# Fitting a minibinder to a Clostridium NUDIX hydrolase

The surface this minibinder covers on a Clostridium NUDIX hydrolase is built from strands, loops and parts of helices, and it mixes nonpolar side chains with charges and exposed backbone. All structures and binding outcomes here are predicted from models of the two proteins together, and none is measured.

Target sequence: MELWDAYNEKEIKVGIDLIRGEKIDEGLFHAVVVIIVCHEDGTYLLMQRDWNKSKFPGLWEAGASGCVLKSESFLEAAKRELLEETGIVSEEPKLIYSIINAEVNAFFKVFLCTCNIDKNNIVLPKGETIDFRWVSSKELINFIDSEYFINPSPKELKQYVMSNQ

Starting binder, 65 residues: PTFRERLPEFYQREFDKLSPLAQEAIQRILEQYPPEELDNSVYQMAFWAVMYYMPYMGNNDDDRR

Folding the sequences together gives this model.
Amino acid sequence: MELWDAYNEKEIKVGIDLIRGEKIDEGLFHAVVVIIVCHEDGTYLLMQRDWNKSKFPGLWEAGASGCVLKSESFLEAAKRELLEETGIVSEEPKLIYSIINAEVNAFFKVFLCTCNIDKNNIVLPKGETIDFRWVSSKELINFIDSEYFINPSPKELKQYVMSNQ
Amino acid sequence: PTFRERLPEFYQREFDKLSPLAQEAIQRILEQYPPEELDNSVYQMAFWAVMYYMPYMGNNDDDRR
Repeated sequence: MELWDAYNEKEIKVGIDLIRGEKIDEGLFHAVVVIIVCHEDGTYLLMQRDWNKSKFPGLWEAGASGCVLKSESFLEAAKRELLEETGIVSEEPKLIYSIINAEVNAFFKVFLCTCNIDKNNIVLPKGETIDFRWVSSKELINFIDSEYFINPSPKELKQYVMSNQ
Repeated sequence: PTFRERLPEFYQREFDKLSPLAQEAIQRILEQYPPEELDNSVYQMAFWAVMYYMPYMGNNDDDRR
């Protein structure tokens, strides 16, 4: 049983446990972290979903993502999800923007991880991810609009990448 | 045509995999946009948002956390 902290619309904890797999009441939110990875050489990490995934098989995502657990900070969740999904260790990913979506009862907290790792040293969790690529900012900007990419806030990601070219 | 039939073909297939509650959420999200503003980025946002919503709305899935 996976538990989440509940937040109100202003991102203030309300002392209620949310249970993964159960409906979330209107006005309550859980948090999701998204970690965009940029190498010091200016390229961004894309990860391809396994073709066996039930949702969006074969589509590409930028970096890593996952739900914030009960009693976990957003930063702790970002570091944990990044490590689990890519093998990258980061001590201080930086929050770059946030999105609220009331229709799915979620906050999306988007972080940037800047790294200088060996670009071939990406972990592909079996059954989850089948490939990775490092792409230039120009390539990413063009790819964001394609049917092969999926992201919770593609317009905001595009704006971020364009501003940091 | 129905709401489903107006979706691009790729998103019709993804929509069909969703629980009724997730399908309703997609529809409510997309109906906030006038038809001329519906582009692939809006579809991505709507469908990605329910990816973390879907485990409690019906489908078994093995998506990472």

Each step is made on the best design so far and compared with it.

## Step 1: p.Arg28Asn/p.Gln44Ile

Problem: Binder Arg28, in helix 2, forms a salt bridge with target Glu103. Binder Gln44, in helix 3, hydrogen-bonds to the target backbone at Ile144, Ser146, Phe149 and Asn151. How do asparagine and isoleucine compare?

Solution: Predicted binding is weaker, so both are dropped. The complex is too uncertain to show new contacts. Asparagine lacks the charge and isoleucine the polar side chain, so either could be responsible.

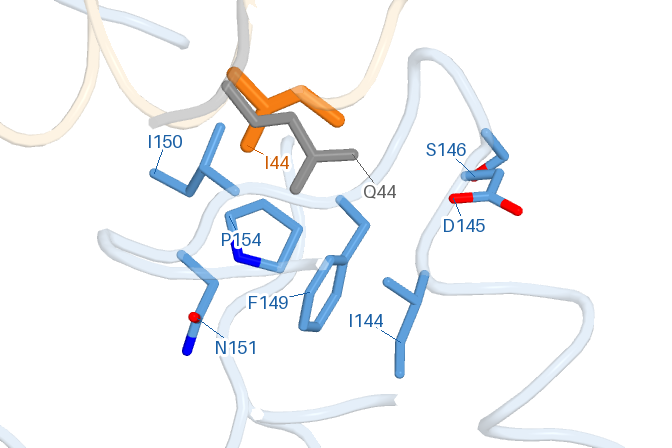
p.Gln44Ile, with the old side chain gray, the new one orange, and target residues including Ile144, Phe149 and Asn151 blue. Throughout, dashed lines are the polar contacts of just the one model drawn; the text counts only contacts that most of the models share.

## Step 2: p.Leu18Phe/p.Met51Leu

Problem: Binder loop residue Leu18 has no lasting target contact, while Met51 in helix 3 rests against target Lys55 and Phe56. What do phenylalanine and leucine bring?

Solution: Predicted affinity increases greatly, and both changes are kept. Both new side chains meet target Lys55 and Phe56, probably enclosing a shared nonpolar patch, though their contributions cannot be separated.

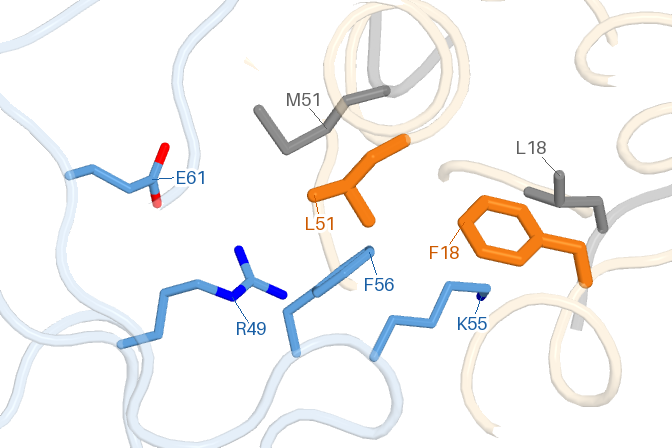
p.Leu18Phe/p.Met51Leu with target Lys55 and Phe56.

## Step 3: p.Val50Tyr

Problem: Binder Val50, in helix 3, only grazes target Val104. What happens with tyrosine?

Solution: Predicted binding is much weaker, and valine stays. Tyrosine reaches Val104, but binder Phe18 loses target Phe56 and binder Met45 loses target Pro152. The bulky ring may disturb how the binder sits.

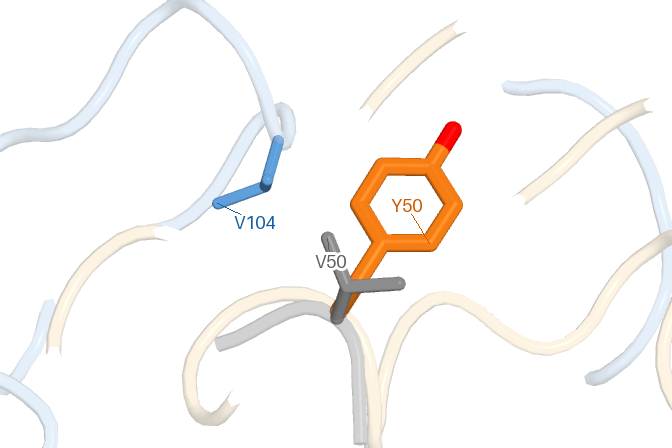
p.Val50Tyr with target Val104.

## Step 4: p.Tyr53Met

Problem: Binder Tyr53, in helix 3, touches target Val32, Cys67 and Phe108 and hydrogen-bonds to Ser65 and the Gly66 backbone. How does methionine fare?

Solution: Predicted affinity decreases, so the change is dropped. Methionine contacts only target Val104, apparently too little return for the interactions given up.

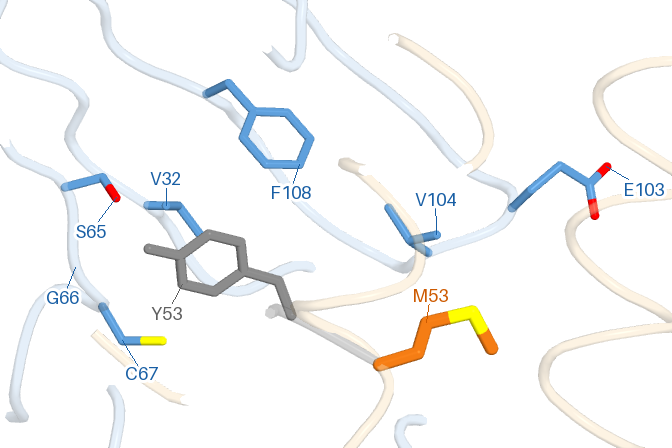
p.Tyr53Met with target Val32, Ser65, Val104 and Phe108.

## Step 5: p.Met45Ile/p.Pro55Tyr

Problem: Binder Met45, in helix 3, lies against target Pro152. Binder loop residue Pro55 touches target Ile24 and Val104 and shares a backbone hydrogen bond with Gly21. What follows from isoleucine and tyrosine?

Solution: Predicted binding is far weaker, and neither is kept. Isoleucine contacts target Pro154 instead, while tyrosine finds no stable partner. Altered helix packing, a released loop or both may explain it.

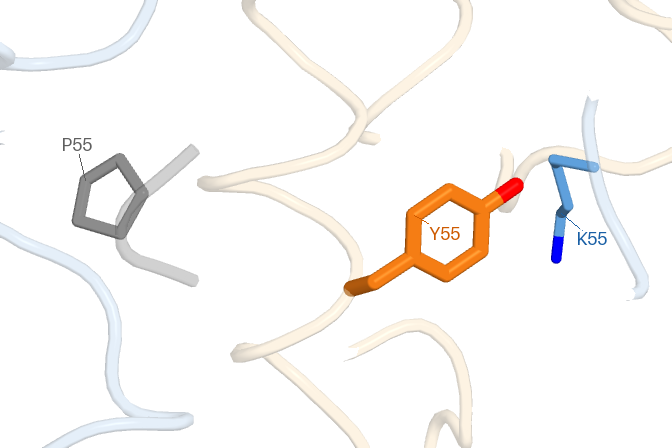
p.Pro55Tyr with target Lys55, the old binder overlaid on the new pose.

## Step 6: p.Tyr52Lys

Problem: Binder Tyr52, in helix 3, hydrogen-bonds to target Arg49 and Glu61. How does lysine suit this charged pair?

Solution: Predicted affinity decreases, and tyrosine stays. Lysine puts its positive charge near target Arg49, so repulsion probably adds to the cost of the lost bonds.

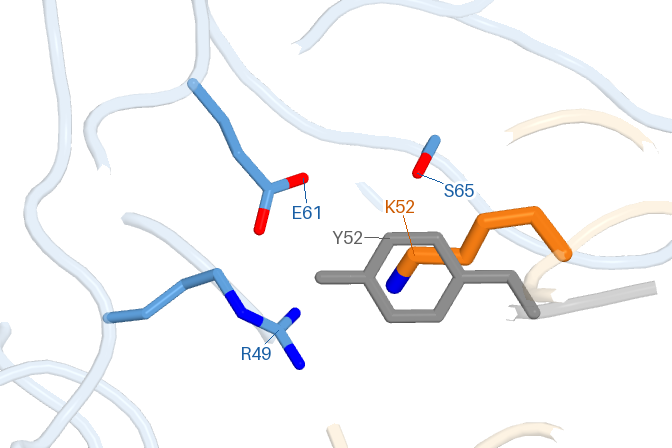
p.Tyr52Lys with target Arg49, Glu61 and Ser65.

## Step 7: p.Gln32Phe/p.Pro55Gln

Problem: Binder Gln32, in helix 2, hydrogen-bonds to target Glu103, and binder Pro55 meets target Gly21, Ile24 and Val104. What if they become phenylalanine and glutamine?

Solution: Predicted affinity decreases sharply, and both are discarded. Phenylalanine makes no steady contact, while glutamine touches target Lys23 and Ile24 and bonds to Asn105. Binder Tyr52 also loses target Glu61, which may contribute.

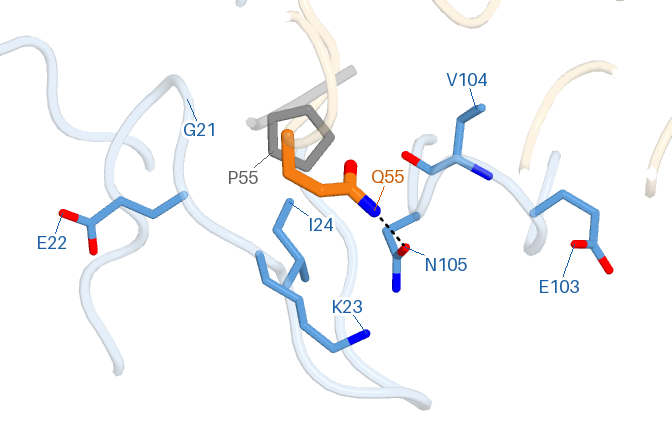
p.Pro55Gln with target Lys23, Ile24 and Asn105.

## Step 8: p.Trp48Thr/p.Ala49Met

Problem: In helix 3, binder Trp48 hydrogen-bonds to target Glu61 and touches Ser65, Phe108 and Ile150 through Pro152. Binder Ala49 touches target Val104. How do threonine and methionine compare?

Solution: Predicted binding is stronger, and both carry forward. Threonine bonds to the backbone of target Asn151, while methionine spans target Asn101, Val104, Phe108 and Pro152. Together they may distribute bulk more comfortably.

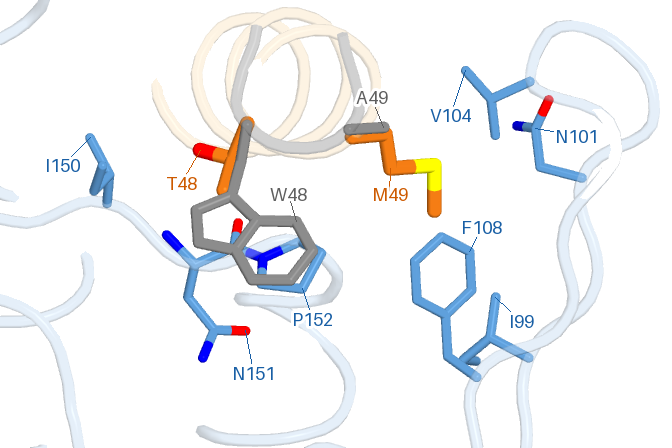
p.Trp48Thr/p.Ala49Met with target Asn101, Phe108, Asn151 and Pro152.

## Step 9: p.Tyr56Gly

Problem: Binder loop residue Tyr56 leans on target Glu22 and Lys23. What does removing its side chain do?

Solution: Predicted binding is about the same, so tyrosine stays. Glycine makes a backbone hydrogen bond with target Glu22, perhaps offsetting the missing ring.

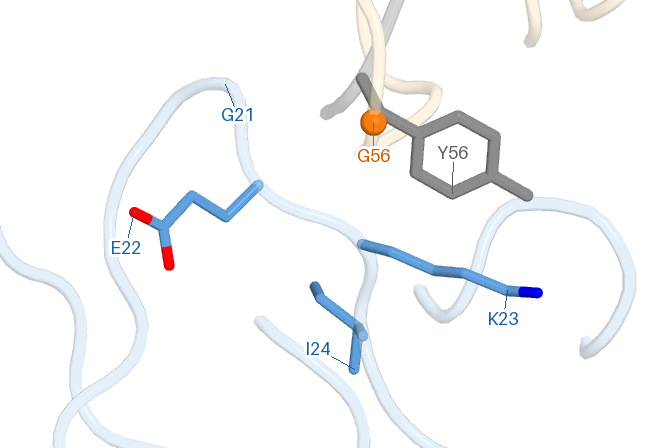
p.Tyr56Gly with target Glu22 and Lys23.

## Step 10: p.Glu9Arg/p.Gln32Lys

Problem: Binder Glu9, in helix 1, has no regular target partner, and binder Gln32 now just brushes target Glu103. What do positive charges do here?

Solution: Predicted affinity hardly moves, and neither is adopted. Arginine remains unengaged, while lysine forms a salt bridge with Glu103. Such pairs often gain little because water already stabilizes both charges.

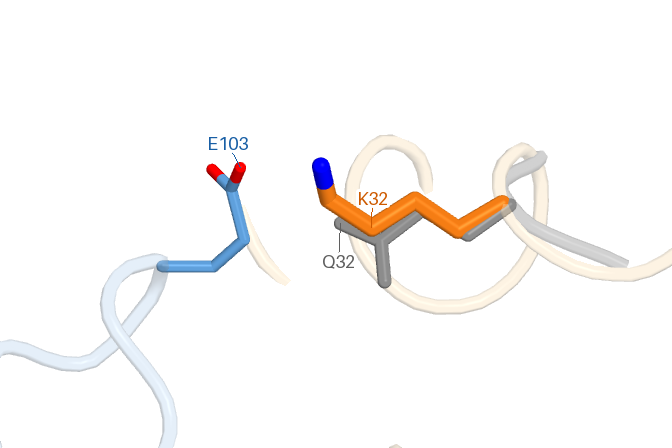
p.Gln32Lys with target Glu103.

## Step 11: p.Met49Gln

Problem: Binder Met49 sits among target Asn101, Val104, Phe108 and Pro152. How does a polar side chain of similar length fare?

Solution: Predicted binding is essentially unchanged, and methionine stays. Glutamine still touches target Phe108 and Pro152 and hydrogen-bonds to Asn101 and the Pro152 backbone, suggesting that either chemistry can fill this space.

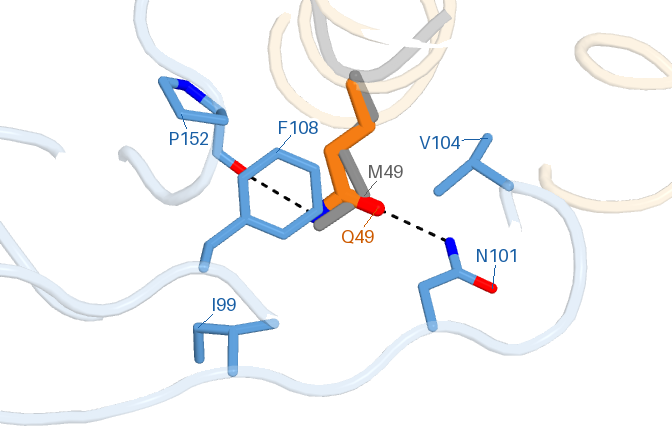
p.Met49Gln with target Asn101, Phe108 and Pro152.

## Step 12: p.Ile29Thr/p.Ser41Trp

Problem: Binder Ile29, in helix 2, contacts target Glu103. Binder Ser41, in helix 3, contacts target Pro154 and Lys155. What comes of threonine and tryptophan?

Solution: The pair gives weaker predicted binding and is dropped. Threonine bonds to target Asn101, and tryptophan meets target Asp145, Lys155 and Lys158. Binder Met49 and Pro55 lose contacts, possibly outweighing those gains.

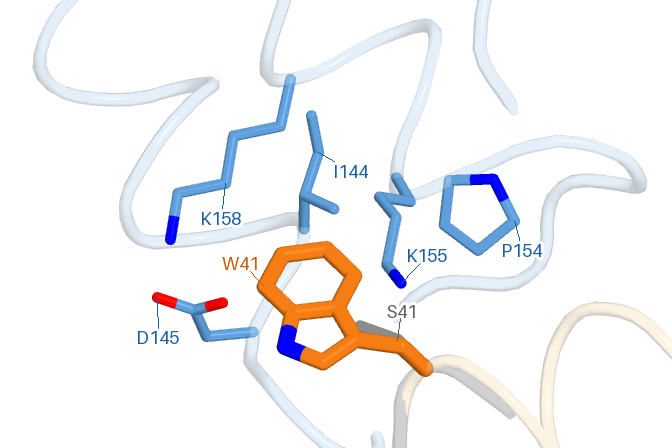
p.Ser41Trp with target Asp145, Lys155 and Lys158.

## Step 13: p.Tyr56Asn

Problem: Binder Tyr56 still rests on target Glu22 and Lys23. What does asparagine do?

Solution: Predicted affinity holds about level, and tyrosine remains. Asparagine touches target Trp4 and bonds to the Gly21 backbone. As with glycine, this loop seems to have comparable alternatives.

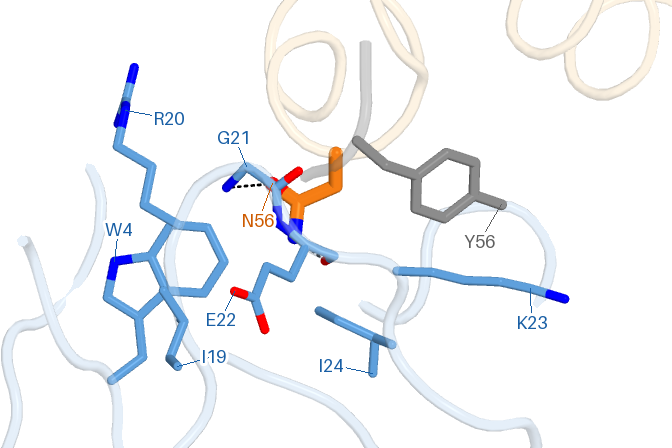
p.Tyr56Asn with target Trp4, Gly21, Glu22 and Lys23.

## Step 14: p.Glu14Tyr/p.Pro55Glu

Problem: Binder Glu14, in helix 1, touches target Lys55 and Phe56 and bonds to the latter's backbone. Binder Pro55 now meets target Trp4, Gly21 and Ile24. How do tyrosine and glutamate compare?

Solution: Predicted binding is similar, and neither is retained. Tyrosine covers target Lys55 through Pro57, while glutamate only skims target Arg20. The effects may cancel, or both may be small.

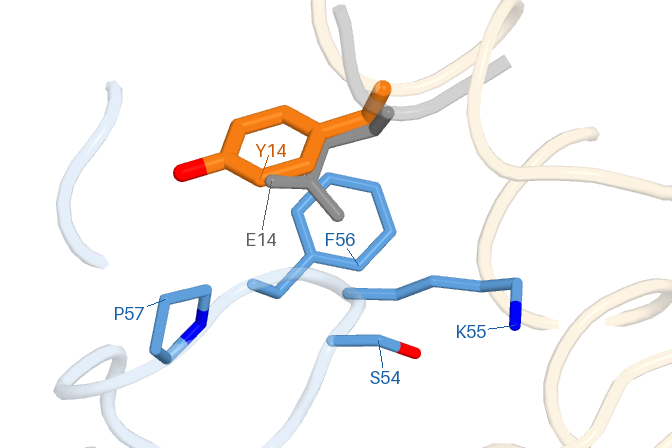
p.Glu14Tyr with target Lys55, Phe56 and Pro57.

## Step 15: p.Phe18Asp/p.Tyr53Thr

Problem: Binder Phe18 covers target Lys55 and Phe56. Binder Tyr53 touches target Val32, Phe108 and Pro152 and bonds to His30 and Ser65. What happens with aspartate and threonine?

Solution: Predicted binding is far weaker, so both are dropped. Aspartate forms a salt bridge with target Lys55, threonine touches target Val104, and the binder shifts. Lost nonpolar packing is a plausible cause, but neither change is isolated.

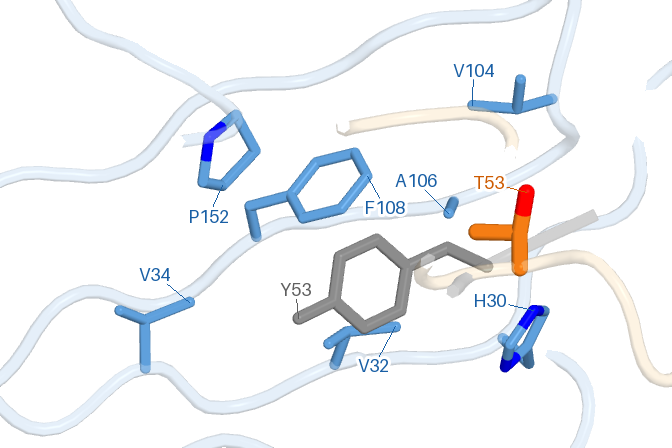
p.Tyr53Thr with target His30, Val32, Val104 and Phe108.

## Step 16: p.Tyr53Ala

Problem: Binder Tyr53 bonds to target His30 through its backbone, while its side chain reaches target Val32, Ser65, Phe108 and Pro152. What does trimming it to alanine do?

Solution: Predicted affinity increases, and the change is kept. Alanine preserves the His30 bond and nestles against target Val104 and Phe108. A methyl group may fit where longer or branched side chains do not, although methionine was tried before positions 48 and 49 changed, and threonine only in a pair.

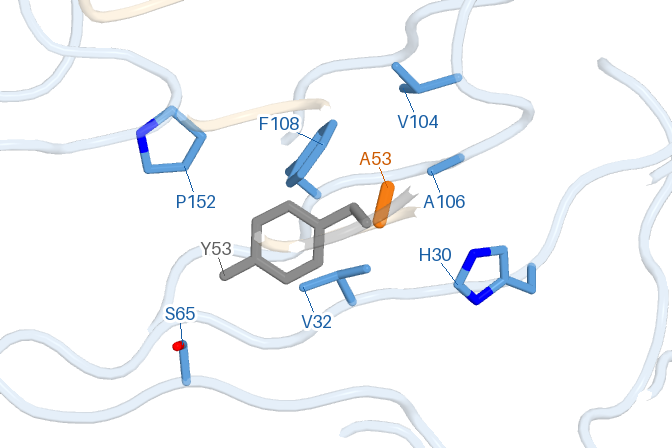
p.Tyr53Ala with target His30, Val104 and Phe108.

## Step 17: p.Thr48Gly

Problem: Binder Thr48 lies along target Ile150 through Pro152 and bonds to the Asn151 backbone. How does glycine fare?

Solution: Predicted binding is about the same, so threonine stays. Glycine scarcely reaches that stretch, but binder Leu51 gains contact with target Arg49 and Ile150, possibly compensating.

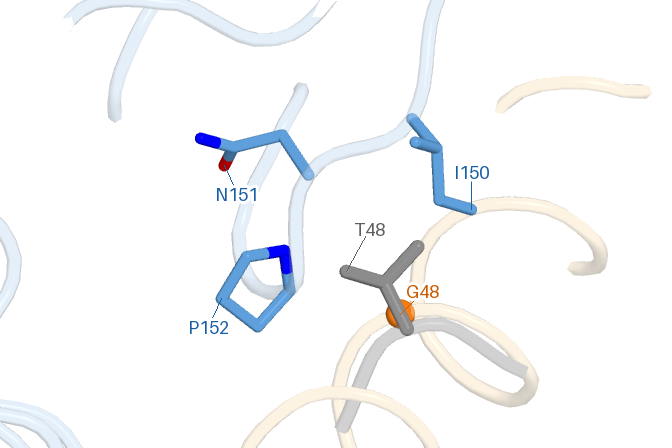
p.Thr48Gly with target Ile150, Asn151 and Pro152.

## The resulting design

The best design overall carries p.Leu18Phe/p.Trp48Thr/p.Ala49Met/p.Met51Leu/p.Tyr53Ala. Its predicted binding is far stronger than the starting binder's, and its interface is modelled with confidence.

Final sequence: PTFRERLPEFYQREFDKFSPLAQEAIQRILEQYPPEELDNSVYQMAFTMVLYAMPYMGNNDDDRR

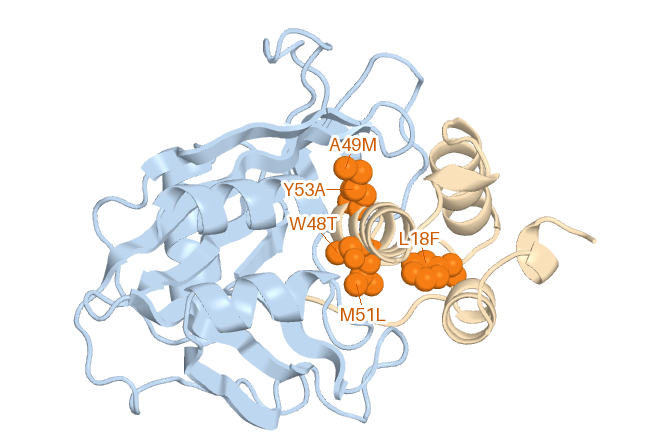
The final complex, with the target pale blue, the binder pale orange, and side chains that differ from the start as orange spheres.

## What this target wants from a binder

The predictions favor nonpolar cover over target Lys55 and Phe56, supplied jointly by binder Phe18 and Leu51. Along binder helix 3, they favor a small residue at 48 paired with methionine or glutamine at 49 and, in that setting, alanine at 53.

The favored design also retains polar links: binder Tyr52 to target Glu61, binder Gln44 to the target backbone, and binder Arg28 and Gln32 to target Glu103. Of these, only Tyr52 was varied alone. Binder position 56 appears tolerant.

The predictions argue against tyrosine at binder position 50 and against lysine at 52, beside target Arg49. Paired changes also suggest caution with aspartate at 18 and aromatic rings at 32, 41 or 55.